Designing a minibinder against a macro domain

A protein that binds along a β-strand faces a double chemical problem. It must line up its backbone to form hydrogen bonds with the strand, and it must fit its side chains to the mixture of oily and charged groups on either side. Here that site belongs to a macro domain-containing protein from Clupeocephala, and the partner is a 71-residue minibinder. All structures and outcomes below are computer predictions, with no measurement behind them.

Target sequence: MGEVGEEERSRLRDCYHHSLQKATDTKLRTVAFPCISTGIYGYPPEQAVHVALETVRKYLDEHHEKLDRVIFCVFLPTDKELYLKNLPLYFPSGESTHTHLNSSCFLVGE

Starting binder sequence: ERKVRLPKSAFKENEDVLVPFIFKEDGKFYAGTVTLNKKDVEKLKERPIPIPFKIGNKEIDIILEPVEDDN

The predicted pose of the binder on its target:
Amino acid sequence: MGEVGEEERSRLRDCYHHSLQKATDTKLRTVAFPCISTGIYGYPPEQAVHVALETVRKYLDEHHEKLDRVIFCVFLPTDKELYLKNLPLYFPSGESTHTHLNSSCFLVGE
Amino acid sequence: ERKVRLPKSAFKENEDVLVPFIFKEDGKFYAGTVTLNKKDVEKLKERPIPIPFKIGNKEIDIILEPVEDDN
Repeated sequence: MGEVGEEERSRLRDCYHHSLQKATDTKLRTVAFPCISTGIYGYPPEQAVHVALETVRKYLDEHHEKLDRVIFCVFLPTDKELYLKNLPLYFPSGESTHTHLNSSCFLVGE
Repeated sequence: ERKVRLPKSAFKENEDVLVPFIFKEDGKFYAGTVTLNKKDVEKLKERPIPIPFKIGNKEIDIILEPVEDDN
């Protein structure tokens, strides 16, 4: 079939979901993900970013009262491009302020 | 509450760093991104820095704060 690694996709999804659930179970209000966009090596990086963002959005939609903040740390050039490209697909664009730093702001969960 | 904690491993001298983050303001979640150049990274290594964001008619500061890596 055309889908590569539906089992791998599910495992990656569970990885993010379990991290979120563990954080909220221990009463943490902030979750930071190191750059592990391909927690299953060989997994396509763009699809991995989609899984990460989709999982976080769904968790926040359902458990909005349990978290204040989710952070990703991205430093590989290819991963940066993927996050910039895909963030607007999950978080509608909002107005941003640019000063000495490039920044943007998107609304989540309308 | 408006702090974004950055592991020090994200700071590389010769590369811009992208930090996507999600935060809650007024009961809504927003996704922000900040691209830090070399000067920003050098400044951040010494002190947390505020990044202004405009949300509707409101301007807020998101504080970037360096922390030790979790290991």

In the starting model, the binder's second strand pairs with the target's backbone, L18 with V74, P20 with F72, I22 with V70 and K24 with D68. Its third strand runs along the target's C-terminal tail. Each trial makes substitutions in the current lead, initially this design, and is compared with it.

Trial 1 combines D16S and P50K, and predicted binding is stronger. In a binder loop, serine keeps the backbone hydrogen bond that D16 made to target K80 and adds another, its hydroxyl being a suitable acceptor for lysine. In the fourth strand, K50 lies against target L107, whereas proline had no steady contact. The pose also shifts, so the gain cannot be assigned to either substitution. Both enter the current lead.

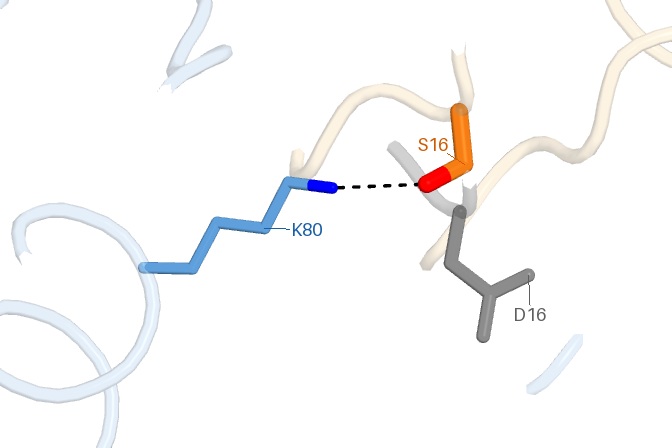
D16S beside target K80, with the old side chain gray, the new one orange and target residues blue. Each close-up shows one of several predicted models, with close polar atoms joined by dashes; only those that persist from model to model count as bonds in the text.

Trial 2 makes K43A, with essentially no change in predicted affinity. The helix lysine rests on target F106, and alanine gives up that contact, which therefore appears dispensable. The lysine is retained.

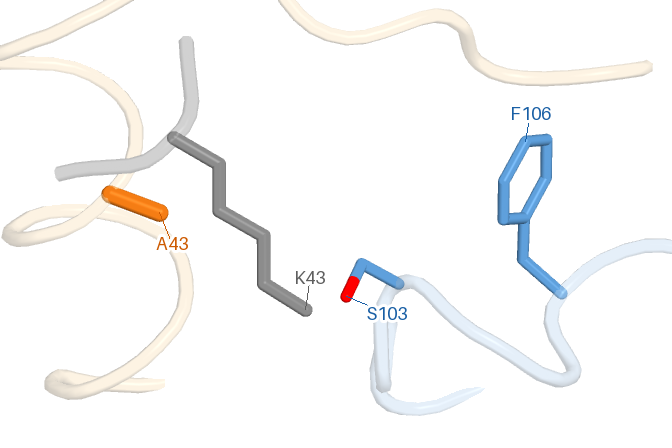
K43A with target S103 and F106.

With T35K and P52R in trial 3, the prediction stays about level. In the third strand, T35 hydrogen-bonds to target H98 and pairs with the backbone of target T99; lysine does neither, and the pose moves. Position 52 has no steady contact before or after. The threonine's bonds seem replaceable, but the lead stays as it is.

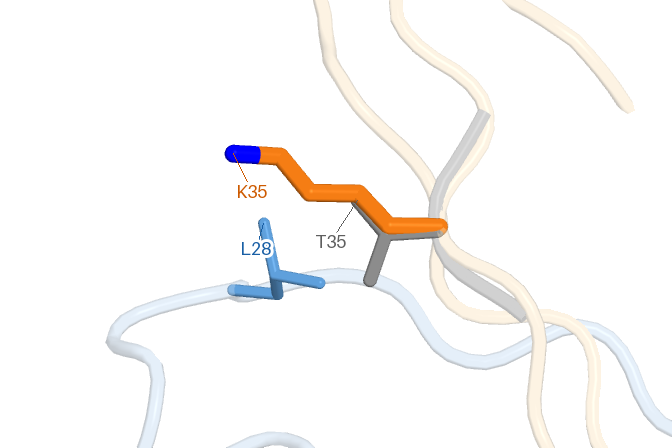
T35K with target L28, the old binder laid onto the new pose.

Trial 4 introduces K3I and T33P, and the variant is a poorer predicted binder. No reliable pose emerges. In the lead, K3 makes a backbone hydrogen bond to target R69, while T33 touches target L84 and hydrogen-bonds to T97 and H98. Proline lacks both a hydroxyl and an amide hydrogen, so it plausibly disrupts this strand pairing, although K3I may contribute.

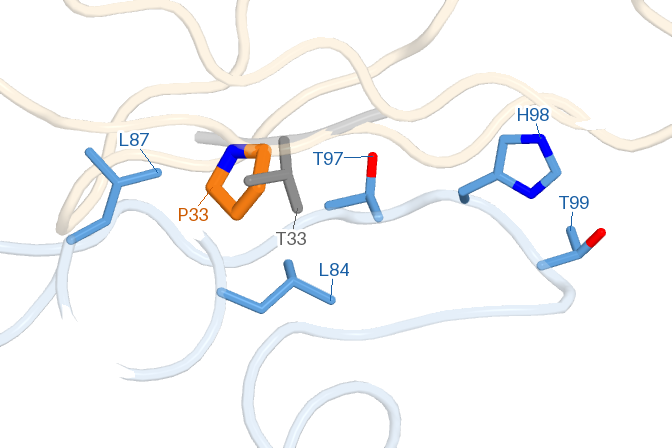
T33P among target L84, L87, T97, H98 and T99.

In trial 5, P7D and L18I make predicted binding much weaker, and the model cannot place the binder with confidence. P7, in the first strand, sits against target A32, where aspartate would bring charge to a nonpolar contact. L18 lies against target K80 and L84, and isoleucine, branching nearer the backbone, may fit there less well. Either could be responsible.

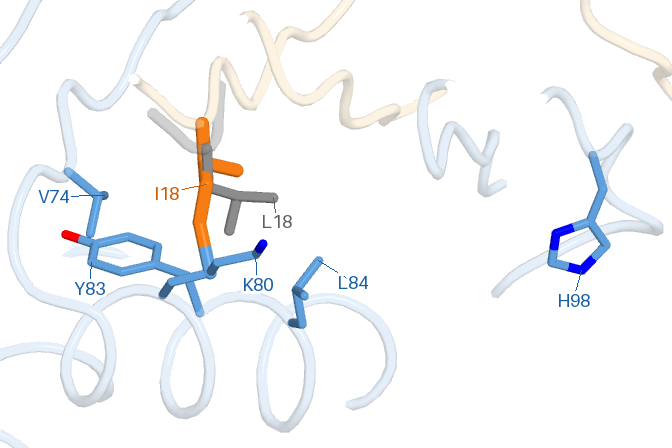
L18I among target V74, K80, Y83, L84 and H98.

Trial 6 pairs K54R with I55V in the fourth strand and leaves predicted affinity about the same. Arginine lies against target E95 as lysine did, preserving a positive charge beside the acid. Valine only grazes E95, and isoleucine had no steady contact. Neither conservative change is kept.

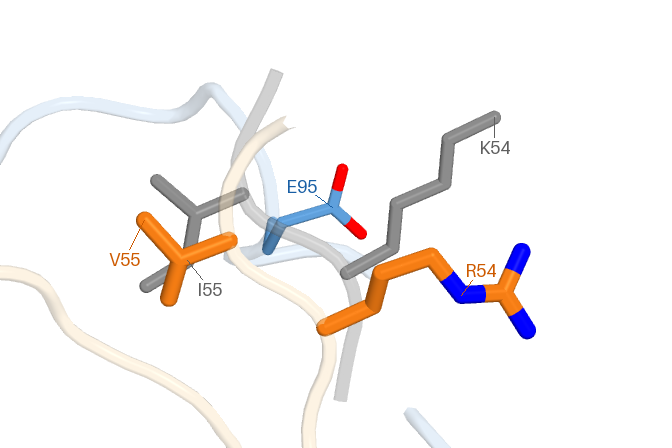
K54R and I55V beside target E95.

Trial 7, with T35S and K54L, comes out behind in the prediction. Serine loses the threonine's bonds to target H98 and T99 and merely brushes L101. L54 gains a backbone bond to target E95 but loses the lysine's packing and charge. Because trial 3 tolerated losing the T35 bonds, suspicion leans toward K54L, though binder L6, P7 and V17 also lose contacts.

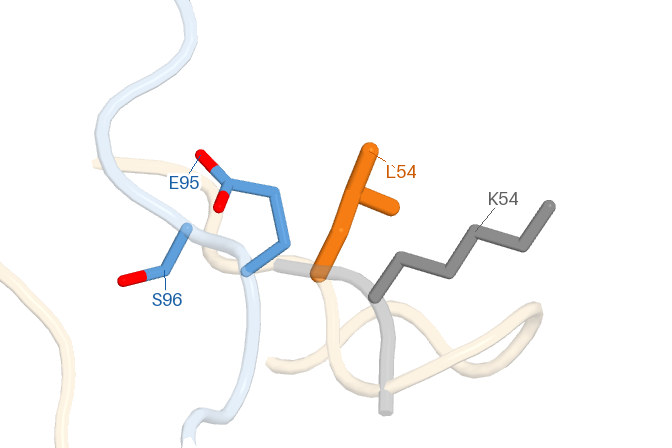
K54L near target E95 and S96.

The substitutions of trial 8, K43E and G56P, are predicted to diminish binding sharply, leaving no dependable pose. Losing the contact between K43 and target F106 is an unlikely explanation, given the harmless K43A. The reversed charge may matter, or proline may be unable to adopt the loop conformation of G56, which lies at the fringe of target E95.

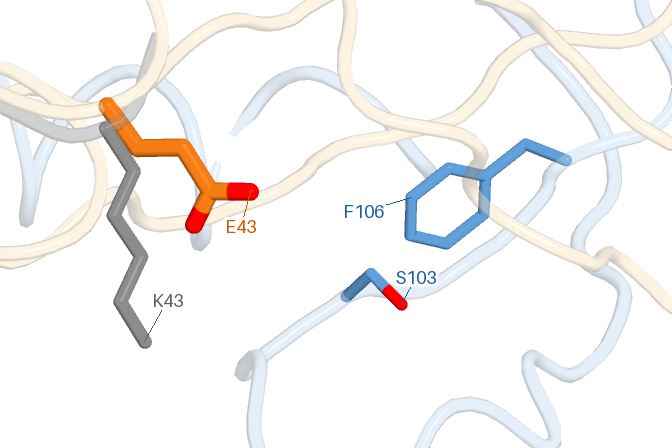
K43E with target S103 and F106.

Trial 9 makes F29Y and L36Y in the third strand, and predicted affinity is far lower. The binder's position becomes uncertain. F29 nestles among target L60, H64, L67, D68 and F91, where an added hydroxyl could be buried without a partner. L36 rests on target L101, and a bulky ring there might also interfere.

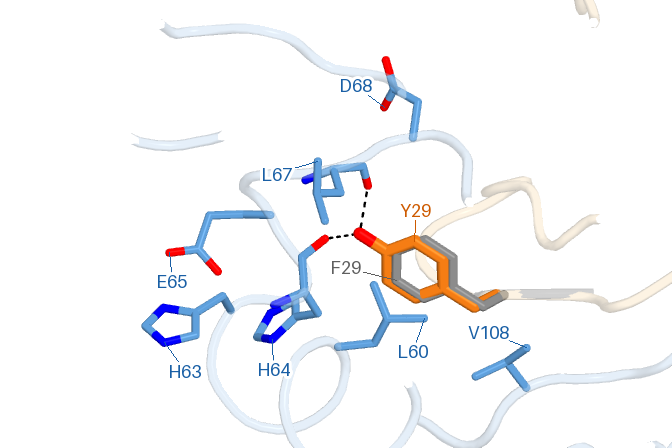
F29Y with target L60, H63, H64, E65, L67, D68 and V108.

V4A and V17T, in trial 10, give a much poorer predicted binder with no trustworthy pose. V4 covers target R69 and I71, and V17 covers target C73 and F75. Alanine removes nonpolar surface, while threonine keeps valine's shape but trades a methyl for a hydroxyl. Both changes would be expected to weaken hydrophobic packing along the target strand.

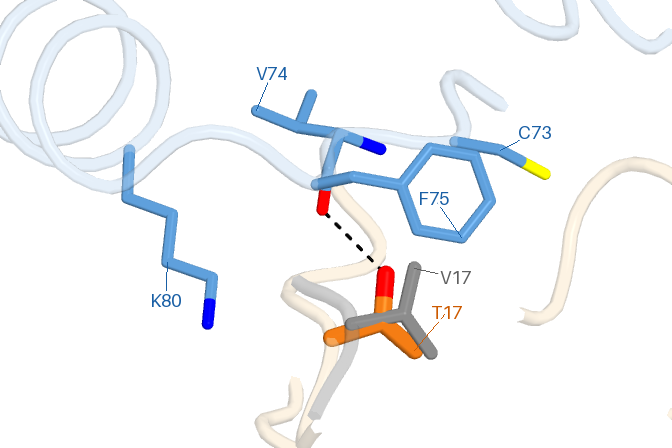
V17T near target C73, V74, F75 and K80.

Trial 11 tries V17F and N37I, and predicted binding is weaker. Again the pose is unresolved. Phenylalanine may be too large for valine's place against target C73 and F75, while the loop residue N37 only skims target H100 and L101. Together with trial 10, this hints that position 17 suits a compact nonpolar group, though neither trial isolates it.

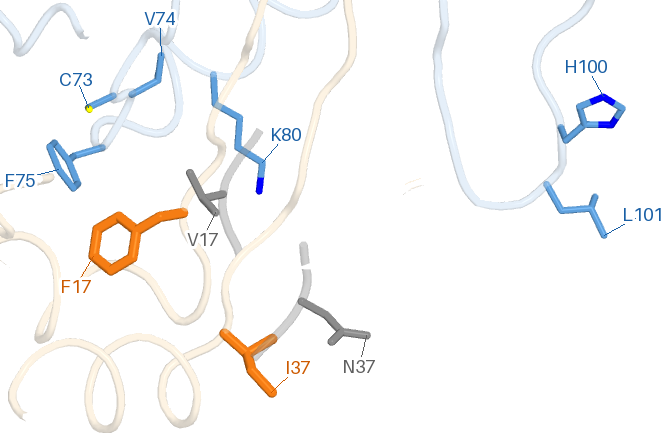
V17F and N37I with target C73, V74, F75, K80, H100 and L101.

In trial 12, S16D and T33S put the variant behind in the prediction. Restoring aspartate removes the extra hydrogen bond to target K80, despite the complementary charge. Serine at 33 loses the threonine's bonds to target T97 and H98 and keeps only glancing contact with L84 and H98. The missing methyl may have helped seat the strand, but the two effects cannot be separated.

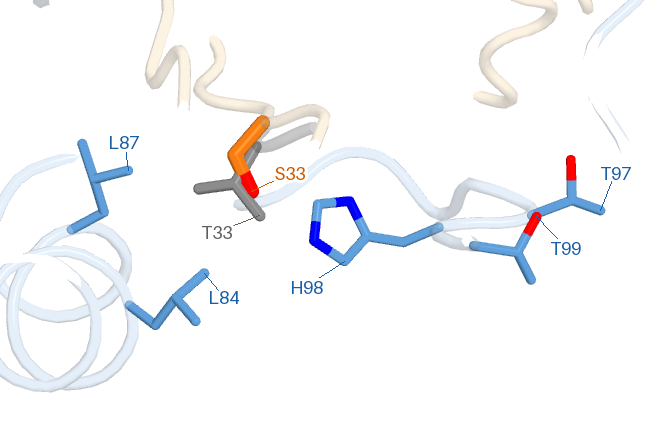
T33S among target L84, L87, T97, H98 and T99.

Trial 13 tests L6F alone, and predicted binding hardly moves. Leucine in the first strand touches target I71, whereas phenylalanine finds no steady contact. This packing seems to count for little, and the lead keeps leucine.

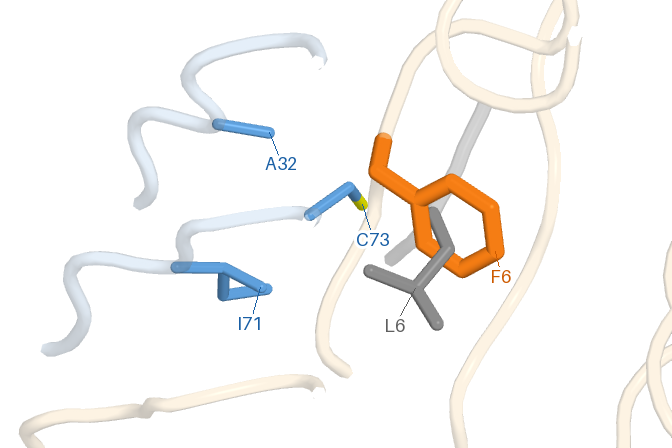
L6F near target A32, I71 and C73.

Trial 14 brings E15Q and G32K, which together are predicted to boost binding. The loop glutamate had no steady contact, and neutral glutamine lightly touches target F75 and P77. In the third strand, glycine grazed target L87 and T97, and lysine grazes only L87. Such faint contacts do not explain the gain. It may instead reflect the shifted pose, in which binder V4 meets target A32 and binder L6 meets target P34. This variant becomes the current lead.

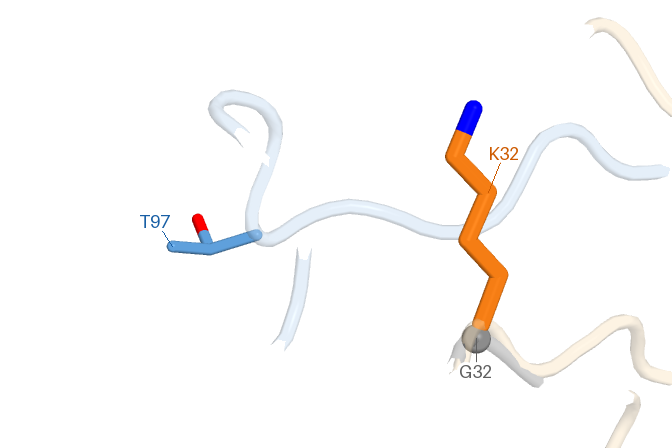
G32K beside target T97.

After F11I and K50W in trial 15, predicted affinity is roughly unchanged. Isoleucine takes over the loop phenylalanine's contact with target F75. Tryptophan gives up the lysine's backbone bond and packing with target F106 and settles against V108 and E110. One set of tail contacts appears to be as good as the other, and neither change is adopted.

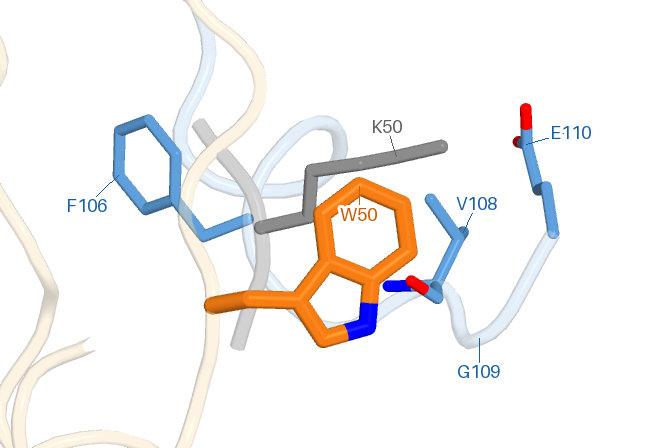
K50W with target F106, V108, G109 and E110.

Trial 16 combines S16W and T35M, and the variant falls far behind in the prediction. It has no credible pose. Tryptophan replaces a small hydrogen-bonding partner of target K80 with a large ring, while T35 has no steady contact in the current lead. Crowding at position 16 is thus the likelier cause, though methionine is not cleared.

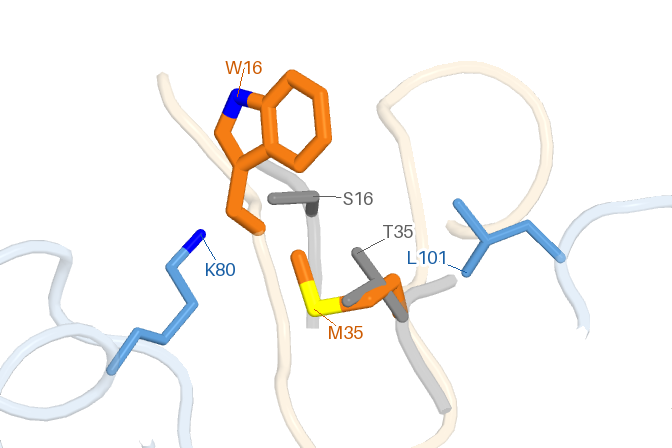
S16W and T35M with target K80 and L101, the variant laid onto the earlier design's pose.

Trial 17 makes the single substitution K24V, and predicted affinity is higher. In the second strand, lysine formed a salt bridge with target D68 and hydrogen bonds to the backbone of H64 and L67, but it also sat near the positive target R29. Valine keeps the backbone pairing with D68 and packs against target L60, H64, L67 and D68. Nonpolar packing and relief from repulsion apparently outweigh the lost polar bonds, and valine's preference for strands may help. K24V is carried forward.

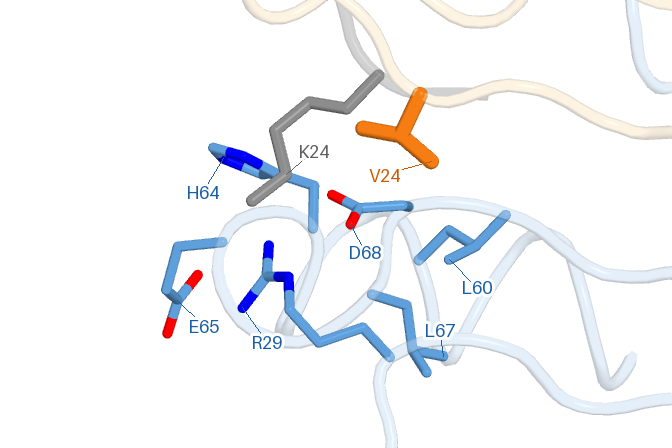
K24V among target R29, L60, H64, E65, L67 and D68.

Trial 18 introduces E65V and P66L in the fifth strand, giving a better predicted binder. Neither position has steady contact with the target before or after, so the contacts offer no explanation. Replacing proline and adding valine may make the binder's own sheet more regular. Both substitutions are kept.

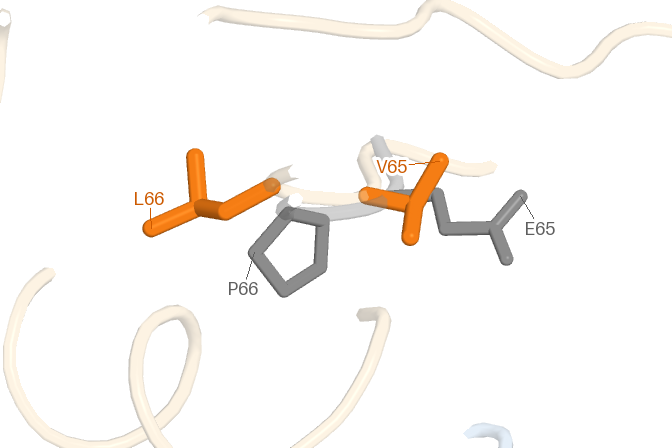
E65V and P66L, with the old binder laid onto the new pose and no target residue close enough to draw.

The best design overall carries E15Q, D16S, K24V, G32K, P50K, E65V and P66L. Its predicted binding is far stronger than that of the starting design, and its interface is modelled with confidence. In this model, binder K32 also forms a salt bridge with target E95.

Final binder sequence: ERKVRLPKSAFKENQSVLVPFIFVEDGKFYAKTVTLNKKDVEKLKERPIKIPFKIGNKEIDIILVLVEDDN

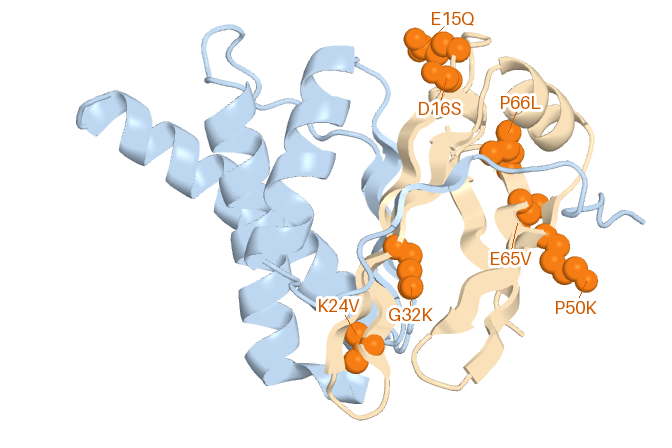
The final complex, with the target pale blue, the binder pale orange and side chains that differ from the start as orange spheres.

The predictions favor a binder that pairs its backbone with target D68, V70, F72 and V74 through positions 24, 22, 20 and 18, and covers the neighboring surface with well-fitted nonpolar side chains. The clearest evidence is for valine at 24, against target L60 and L67, even at the cost of a salt bridge. Paired substitutions suggest keeping valine at 4 and 17, leucine at 18 and phenylalanine at 29. They also point to a small hydrogen-bonding residue at 16 for target K80, threonine at 33 for target L84 and T97, and a positive side chain at 54. Individual contacts at 6, 43 and 50 appear more negotiable. The predictions argue for avoiding a positive charge near target R29 and, more tentatively, proline at 33 or 56, large rings at 16 or 17, and polar groups in the nonpolar contacts.